The target is a putative transcriptional regulator from Hyella patelloides.

Target sequence: MTRKFMNKRKELGLTQRQVAEAVGVTVQTVSNWETGLYNPKLTLEQVDKLCQVLQSDIKEVKEMFVS

Starting nanobody, numbered sequentially along the chain: QVQLVESGGGLVQAGGSLRLSCAASGRTFSINAMGWFRQAQGKEREFVATIPFSIDITYYTNSVKGRFTISRDDATNTVYLQMNSLKPEDTAIYYCAANVSKFPYGLRKAEKYDYWGQGTQVTVSS

The predicted pose of the binder on its target:
């Protein structure tokens, strides 16, 4: 499910901390996204930041979390 | 309604360094990101680096990682590209570009940029 998200983060050369700080979540939250433990539940502002961090539009980001 | 003026190009020996500057003027408050692209003779324009203005992260094409650094001076609306350890394959016209849309993602794609500079030639001799 979130394995594509981890691949994208690593492709961009980003740490979990960089993603967490840019989106406004904890590093543990980003880790839980990558392990598939949780799906993101974000405000619109956080979604905007996540799209910017991943350099991807919302359609592409949604696909990164599909199992 | 945004003008971009590039400077700093020139001829440099392999292994050398060069710093490009791109000064933005006009409606600069609407700029969401700025980036650098390059076009070698006979090649398509390719992404080099970009800096979104609302997050503290910069992005690079793989061939320049560790050698090039994009940076921004908010006070002067100027973006820089510090190019170190230059190679002959870095020879190209370098273009500065600005994203004015409020959705600055997909910035590796040239169509995401609304305004372009005139280009500055960088030539790296062996």
């Amino acid at each position: 499910m979130t394995r594509k998200f981890m691949n994208k983060r690593k492709e961009l050369g980003l740490t979990q901390r960089q993603v967490a700080e840019a989106v406004g979540v904890t590093v543990q939250t980003v880790s839980n996204w990558e392990t598939g433990l949780y799906n993101p539940k974000l405000t619109l502002e956080q979604v905007d930041k996540l799209c910017q961090v991943l350099q991807s539009d919302i359609k592409e980001v949604k696909e990164m979390f599909v199992s | 309604q945004v003008q971009l003026v590039e400077s700093g190009g020139g001829l440099v020996q392999a292994g050398g360094s060069l710093r490009l500057s791109c000064a933005a003027s006009g409606r600069t408050f609407s700029i969401n990101a700025m980036g650098w692209f390059r076009q070698a003779q006979g090649k398509e324009r390719e992404f080099v680096a970009t800096i979104p203005f609302s997050i503290d992260i910069t992005y690079y094409t793989n061939s320049v990682k560790g050698r090039f650094t994009i940076s921004r001076d908010d006070a002067t609306n100027t973006v820089y590209l510090q190019m170190n350890s230059l190679k002959p394959e870095d020879t190209a016209i370098y273009y500065c570009a600005a994203n004015v849309s409020k959705f600055p993602y997909g910035l590796r794609k040239a169509e995401k940029y609304d305004y372009w500079g005139q280009g500055t030639q960088v030539t790296v001799s062996s």

All structures and binding effects here are model predictions, and experiments might show something different.

The first trial changes the binder's proline 52 to asparagine, in CDR2, and predicted binding stays about level. The proline only grazes the target's Gln52 and Gln55, whereas the asparagine hydrogen-bonds to that Gln52. Meanwhile the binder's Ser54 loses its backbone hydrogen bond to target Lys49, so gain and loss may cancel. The starting design remains the template, the best design so far, on which each trial is built.

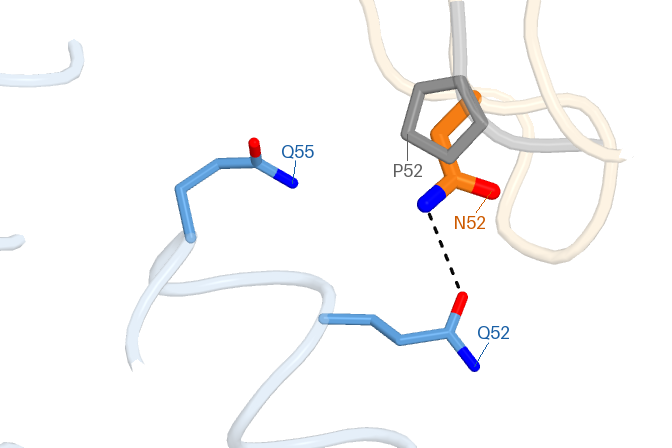
Proline 52 to asparagine beside target Gln52 and Gln55, with the old side chain gray, the new one orange and the target's residues blue. Here and below, any dashes link polar atoms that lie close in one sampled model; only those that persist from model to model count as bonds in the text.

Trial 2 changes tyrosine 59 to arginine in CDR2 and glycine 106 to phenylalanine in CDR3, giving a poorer predicted binder. In the template, Tyr59 rests against the target's Leu12 and Gln55 and hydrogen-bonds to the backbone of its Gln52 and Val53. The binder's Gly106 uses its own backbone to hydrogen-bond with target Gln55. The variant has no reliable modelled pose, so either site could be responsible.

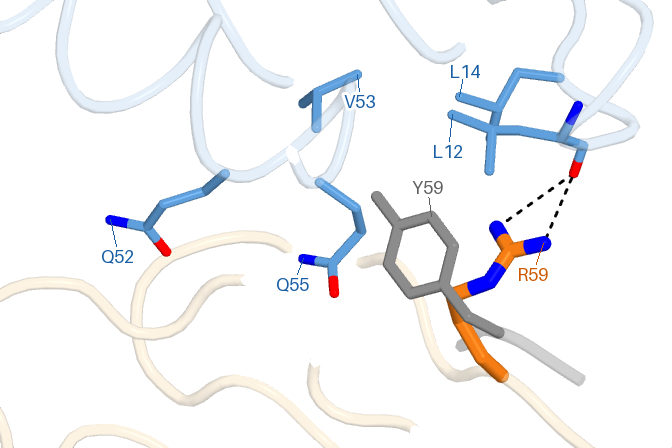
Tyrosine 59 to arginine, with target Leu12, Gln52, Val53 and Gln55.

In trial 3, leucine 107 to isoleucine in CDR3 makes a poorer predicted binder. The leucine lies against target Gln55 and hydrogen-bonds to it through the backbone, while the isoleucine variant cannot be placed with confidence. The two side chains are equally large and hydrophobic, which points to shape: isoleucine branches next to the backbone and may disturb that bond.

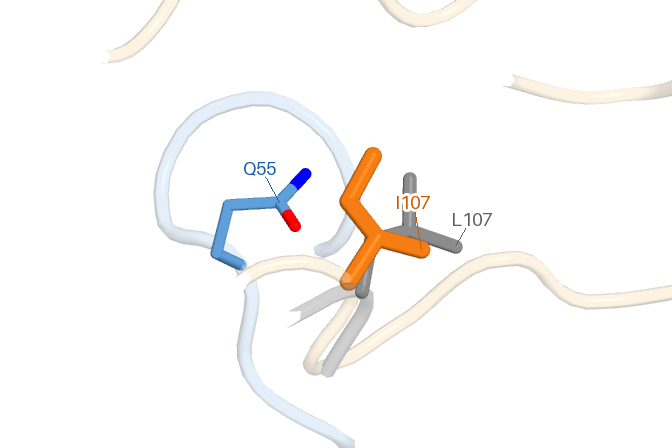
Leucine 107 to isoleucine, next to target Gln55.

Trial 4 combines isoleucine 57 to tyrosine, glycine 106 to tryptophan and leucine 107 to glutamine. The result is a far poorer predicted binder, with no dependable pose. The binder's Ile57, in CDR2, normally contacts target Leu14, Gln18 and Val53, and the other two positions grip target Gln55. Large rings might crowd both patches at once.

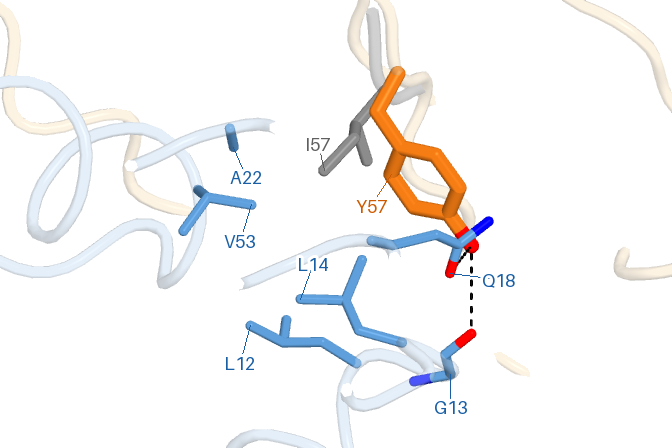
Isoleucine 57 to tyrosine, among target Leu14, Gln18, Ala22 and Val53.

Serine 54 to threonine, tyrosine 59 to serine and tyrosine 105 to leucine make up trial 5, a much poorer predicted binder. The template's Ser54 hydrogen-bonds to target Lys49 and Gln52, and its Tyr105, in CDR3, covers target Cys51, Gln55, Ser56 and Asp57. The new contacts are uncertain, but serine at binder position 59 is probably too short to reach what the ring touched.

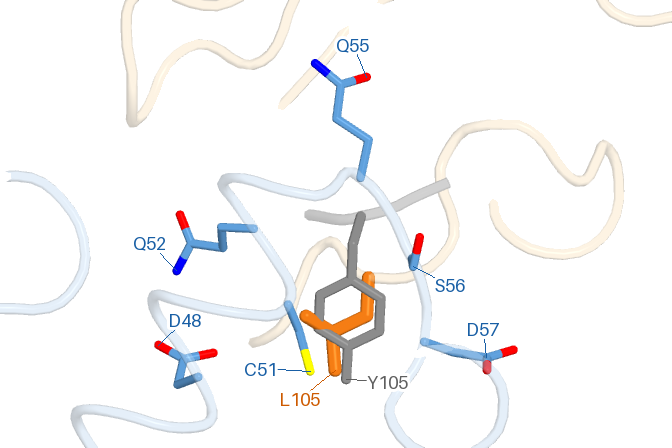
Tyrosine 105 to leucine, facing target Cys51, Gln55, Ser56 and Asp57.

With isoleucine 55 to tryptophan and proline 104 to glutamine, trial 6 yields a poorer predicted binder. The binder's Ile55 sits on target Gln52 and Val53. Its Pro104 also meets that Gln52 and makes a backbone hydrogen bond to target Gln55. No convincing pose emerges, perhaps because tryptophan fits badly or because CDR3 loses the proline's rigidity.

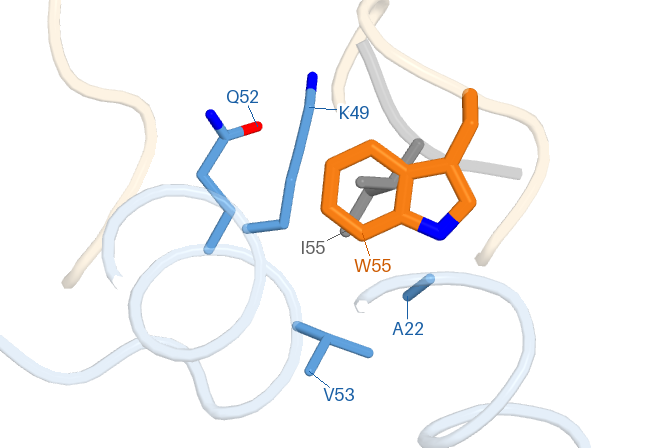
Isoleucine 55 to tryptophan, near target Lys49, Gln52 and Val53.

Trial 7 changes tyrosine 59 to phenylalanine and is neither a better nor a poorer predicted binder. Removing the hydroxyl ends the hydrogen bonds to the backbone of target Gln52 and Val53, but the ring stays against target Leu12 and Gln55 and now leans on Val53 too. The hydroxyl therefore seems dispensable. The template is unchanged.

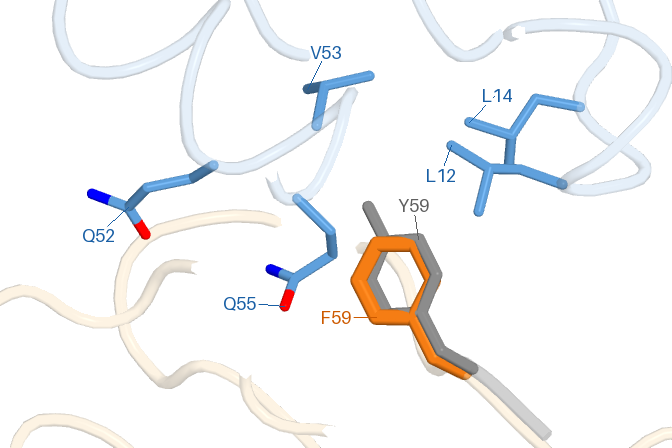
Tyrosine 59 to phenylalanine, with target Leu12, Gln52, Val53 and Gln55.

Trial 8 pairs isoleucine 55 to phenylalanine with tyrosine 59 to isoleucine, and the design is a far poorer predicted binder. Both original residues contact target Gln52 and Val53, and the variant settles into no trustworthy pose. Since both replacements are hydrophobic, greasiness alone appears insufficient here.

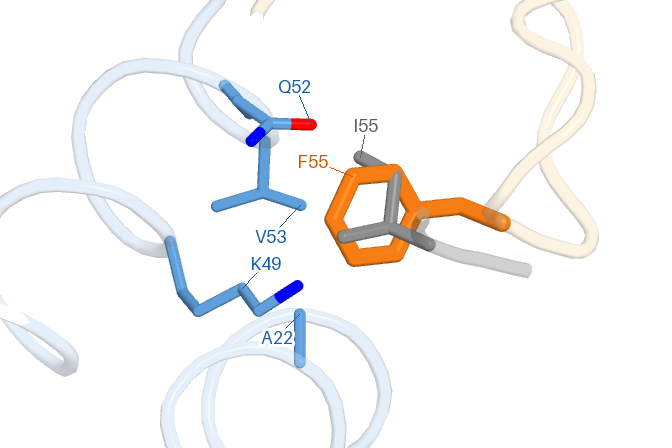
Isoleucine 55 to phenylalanine, near target Lys49, Gln52 and Val53.

In trial 9, serine 54 to glycine, tyrosine 105 to histidine and arginine 108 to isoleucine produce a poorer predicted binder. The changes remove the serine hydroxyl that bonds to target Gln52 and shrink the ring over target Cys51 to Asp57. The binder's Arg108 has no steady contact to lose. Without a credible pose, the cause stays open.

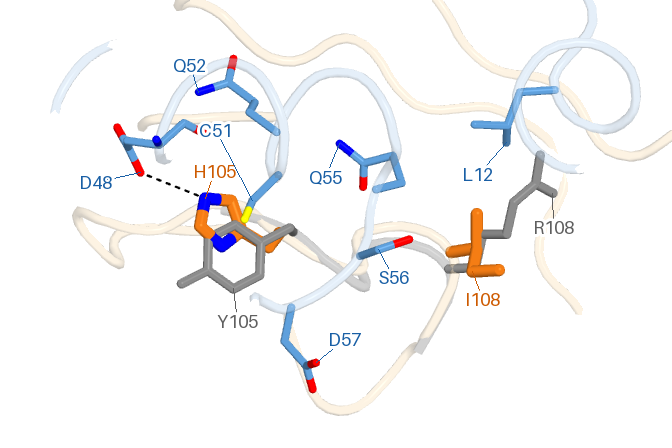
Tyrosine 105 to histidine and arginine 108 to isoleucine, with target Leu12, Cys51, Gln55, Ser56 and Asp57.

Trial 10 changes isoleucine 57 to glutamate, proline 104 to glutamate and arginine 108 to glutamine. This is a much poorer predicted binder, and its placement is unreliable. One new carboxylate would face the target's nonpolar Leu14 and Val53, and the other would lie near its Asp48. Burying charge or bringing like charges together could explain the loss.

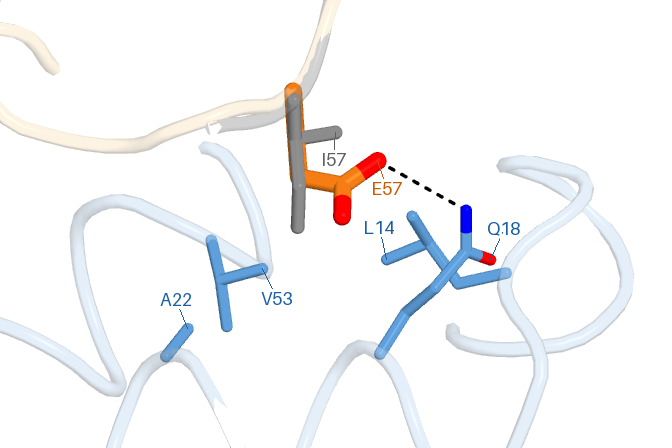
Isoleucine 57 to glutamate, among target Leu14, Gln18, Ala22 and Val53.

Tyrosine 59 to phenylalanine, tyrosine 105 to histidine and glycine 106 to histidine come together in trial 11, making a better predicted binder that becomes the template. The binder's His106 gives up glycine's backbone-to-backbone bond but keeps a backbone hydrogen bond to target Gln55. Its side chain also reaches target Ser56 and hydrogen-bonds to target Glu60. The new His105 stays on target Gln55, Ser56 and Asp57, with less contact at Cys51. Elsewhere, binder Ile55 gains contact with target Lys49 as binder Ser54 loses its bond there. Phe59 was neutral alone, so the binder's histidines are the likelier source of the gain, though neither is isolated.

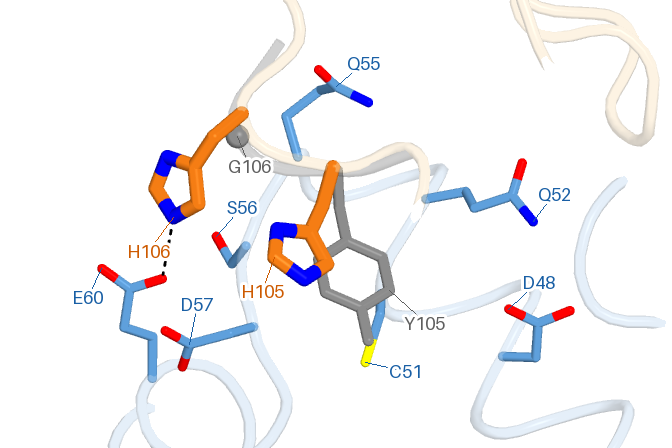
Tyrosine 105 to histidine and glycine 106 to histidine, with target Gln55, Ser56, Asp57 and Glu60.

Trial 12 changes phenylalanine 59 to glutamate, proline 104 to threonine and histidine 105 to aspartate, leaving a far poorer predicted binder with no dependable pose. Glutamate replaces a ring that lay on target Leu12 and Val53, and aspartate takes a position touching the target's own Asp57. Both look like chemical mismatches, and losing the proline may add to them.

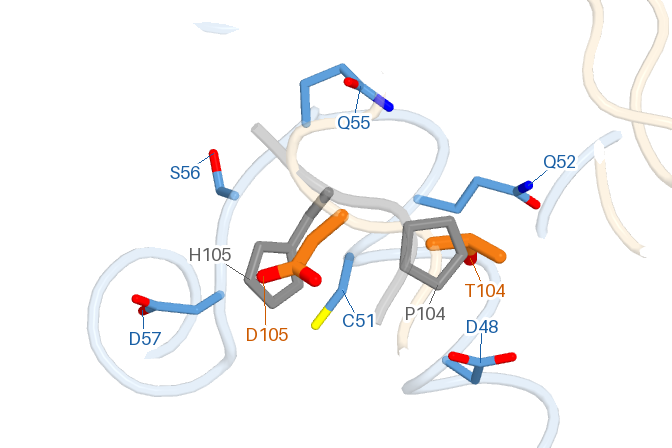
Histidine 105 to aspartate and proline 104 to threonine, with target Asp48, Gln52, Gln55 and Asp57.

Trial 13 brings isoleucine 57 to leucine, phenylalanine 103 to methionine and arginine 108 to phenylalanine. The design is a better predicted binder, and all three changes are carried forward. The binder's Leu57 retains target Leu14, Gln18 and Val53 and extends to Ala22. Its Phe108 settles against target Leu12 and Gln55, which the arginine only brushed, while Met103, like its predecessor, scarcely meets target Asp48. The wider nonpolar contact plausibly outweighs the loss of the hydrogen bond from binder Ser54 to target Gln52.

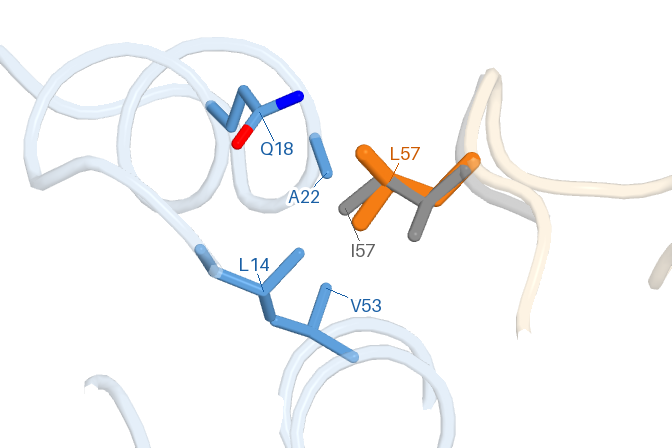
Isoleucine 57 to leucine, among target Leu14, Gln18, Ala22 and Val53.

Serine 54 to glycine, histidine 105 to tyrosine and histidine 106 to glycine give a poorer predicted binder in trial 14. The binder's Gly54 makes a backbone hydrogen bond to target Lys49, and Tyr105 touches the same residues as the histidine it replaces. Binder Gly106 regains the backbone-to-backbone bond with target Gln55 but cannot reach Ser56 or Glu60, and binder Ile55 slips off target Ala22. The missing bond to Glu60 is a plausible cost.

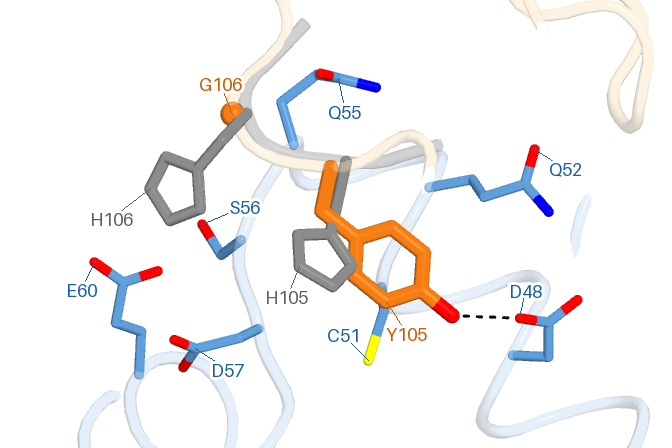
Histidine 105 to tyrosine and histidine 106 to glycine, with target Gln55, Ser56, Asp57 and Glu60.

Trial 15 changes lysine 102 to serine in CDR3, and the result, a better predicted binder, is the new template. Neither residue touches the target steadily, so contacts do not explain the gain. An effect on the loop's shape is possible.

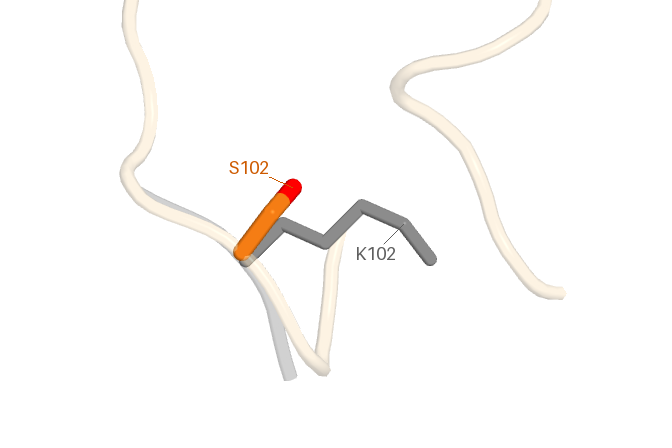
Lysine 102 to serine, with no target residue close enough to be drawn.

In trial 16, isoleucine 55 to glutamine, methionine 103 to lysine and histidine 106 to arginine make a poorer predicted binder. The new glutamine hydrogen-bonds to target Gln52 and to the backbone of target Lys49 and Val53. The lysine forms a salt bridge with target Asp48, and the arginine forms one with target Glu60. Binder Ser54 and Lys65 also gain hydrogen bonds, but binder Phe108 comes away from target Leu12 and Gln55. Polar groups must shed water to pair up, so the added bonds may not repay the lost packing.

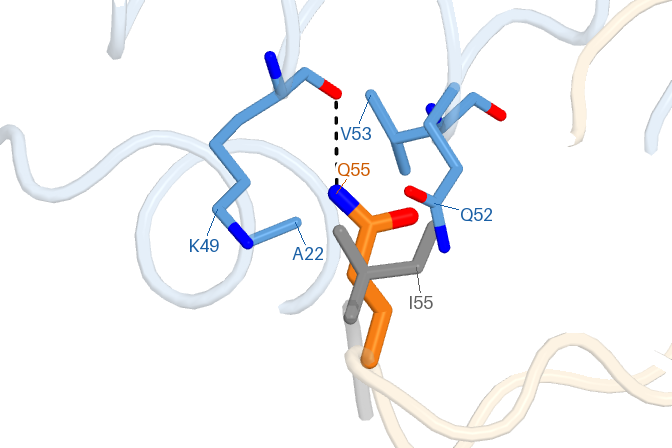
Isoleucine 55 to glutamine, with target Ala22, Lys49, Gln52 and Val53.

Trial 17, phenylalanine 59 to valine with proline 104 to threonine, is a much poorer predicted binder and cannot be confidently placed. Valine is probably too small to span target Leu12, Val53 and Gln55 as the ring does, and threonine lacks the constraint that proline brings beside target Gln52. Either could account for the drop.

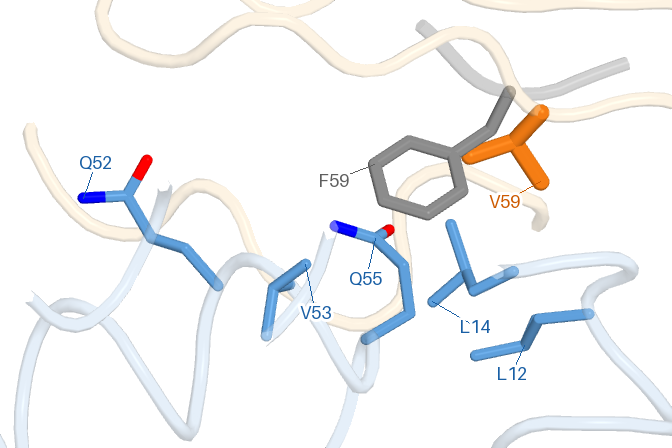
Phenylalanine 59 to valine, with target Leu12, Val53 and Gln55.

Trial 18 changes asparagine 99 to serine, valine 100 to leucine and histidine 105 to tyrosine, for a poorer predicted binder. The first two positions make no lasting target contact before or after, and the tyrosine covers target Cys51, Gln55, Ser56 and Asp57 just as histidine does. Binder Ser54 and Lys65 again gain hydrogen bonds, while binder Ile55 leaves target Lys49. These shifts offer no clear explanation.

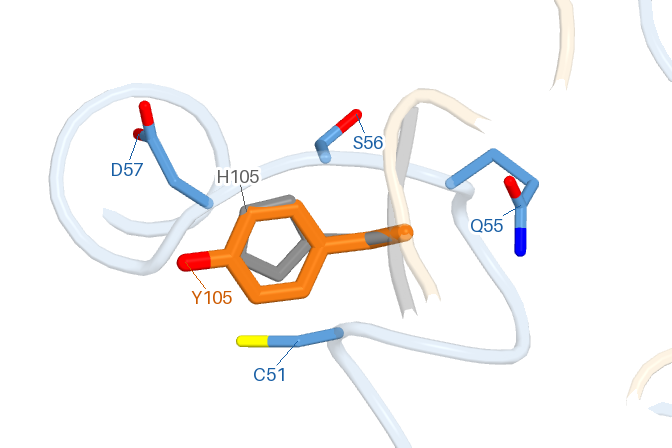
Histidine 105 to tyrosine, against target Cys51, Gln55, Ser56 and Asp57.

With leucine 57 to histidine and histidine 105 to valine, trial 19 gives a better predicted binder, and both changes are kept. The binder's His57 holds target Leu14 and Gln18 but lets go of Val53. Its Val105 keeps target Cys51, Gln55, Ser56 and Asp57 and adds Gln52, while its Met103 now lies against target Asp48 and Cys51. Binder Phe59 loses target Leu12, and binder His106 loses target Ser56. The compact valine may let CDR3 sit closer to the target's helix, although the two changes are not separated.

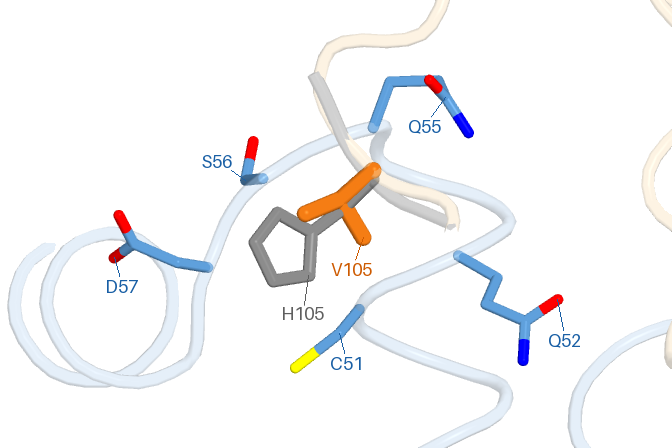
Histidine 105 to valine, against target Cys51, Gln52, Gln55, Ser56 and Asp57.

That design is the best overall, a far better predicted binder than the starting nanobody, with a confidently modelled interface.

Final sequence: QVQLVESGGGLVQAGGSLRLSCAASGRTFSINAMGWFRQAQGKEREFVATIPFSIDHTFYTNSVKGRFTISRDDATNTVYLQMNSLKPEDTAIYYCAANVSSMPVHLFKAEKYDYWGQGTQVTVSS

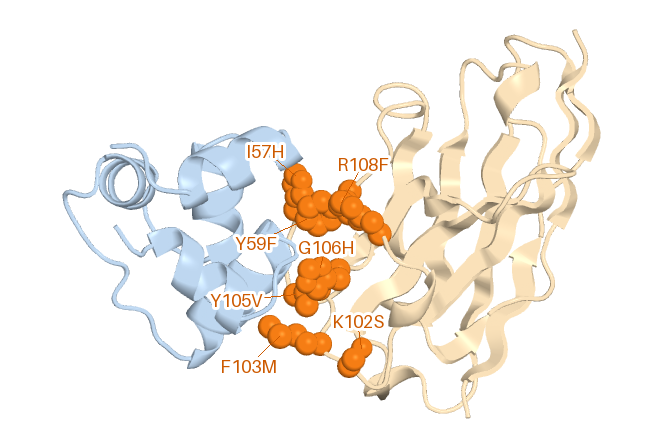
The final complex, with the target pale blue, the binder pale orange and the side chains that differ from the start as orange spheres.

The predictions favor a binder that grips the target's Gln55 through backbone hydrogen bonds from CDR3 positions 104, 106 and 107. Keep the binder's Pro104 and Leu107: every design lacking either fares worse, and at 107 even isoleucine alone is enough to hurt. Around this anchor, the best design uses a compact valine at 105 over the target's Cys51 to Asp57 stretch, a histidine at 106 to reach target Glu60, a methionine at 103 beside target Asp48 and Cys51, and a phenylalanine at 108 on target Leu12. These all arrived in combinations, whereas serine at 102 helps by itself, without touching the target.

In CDR2, the predictions favor isoleucine at 55 against target Ala22, Lys49, Gln52 and Val53, a medium-sized side chain such as leucine or histidine at 57 against target Leu14 and Gln18, and an aromatic ring at 59, with or without a hydroxyl. They lean against large aromatics at binder positions 55, 57 and 106, acidic residues at 57, 59, 104 and 105, and non-aromatic residues at 59, though all of that evidence comes from combined changes. Extra hydrogen bonds and salt bridges do not by themselves improve predicted binding, and close, well-shaped packing around the target's Gln52, Val53 and Gln55 appears to matter more.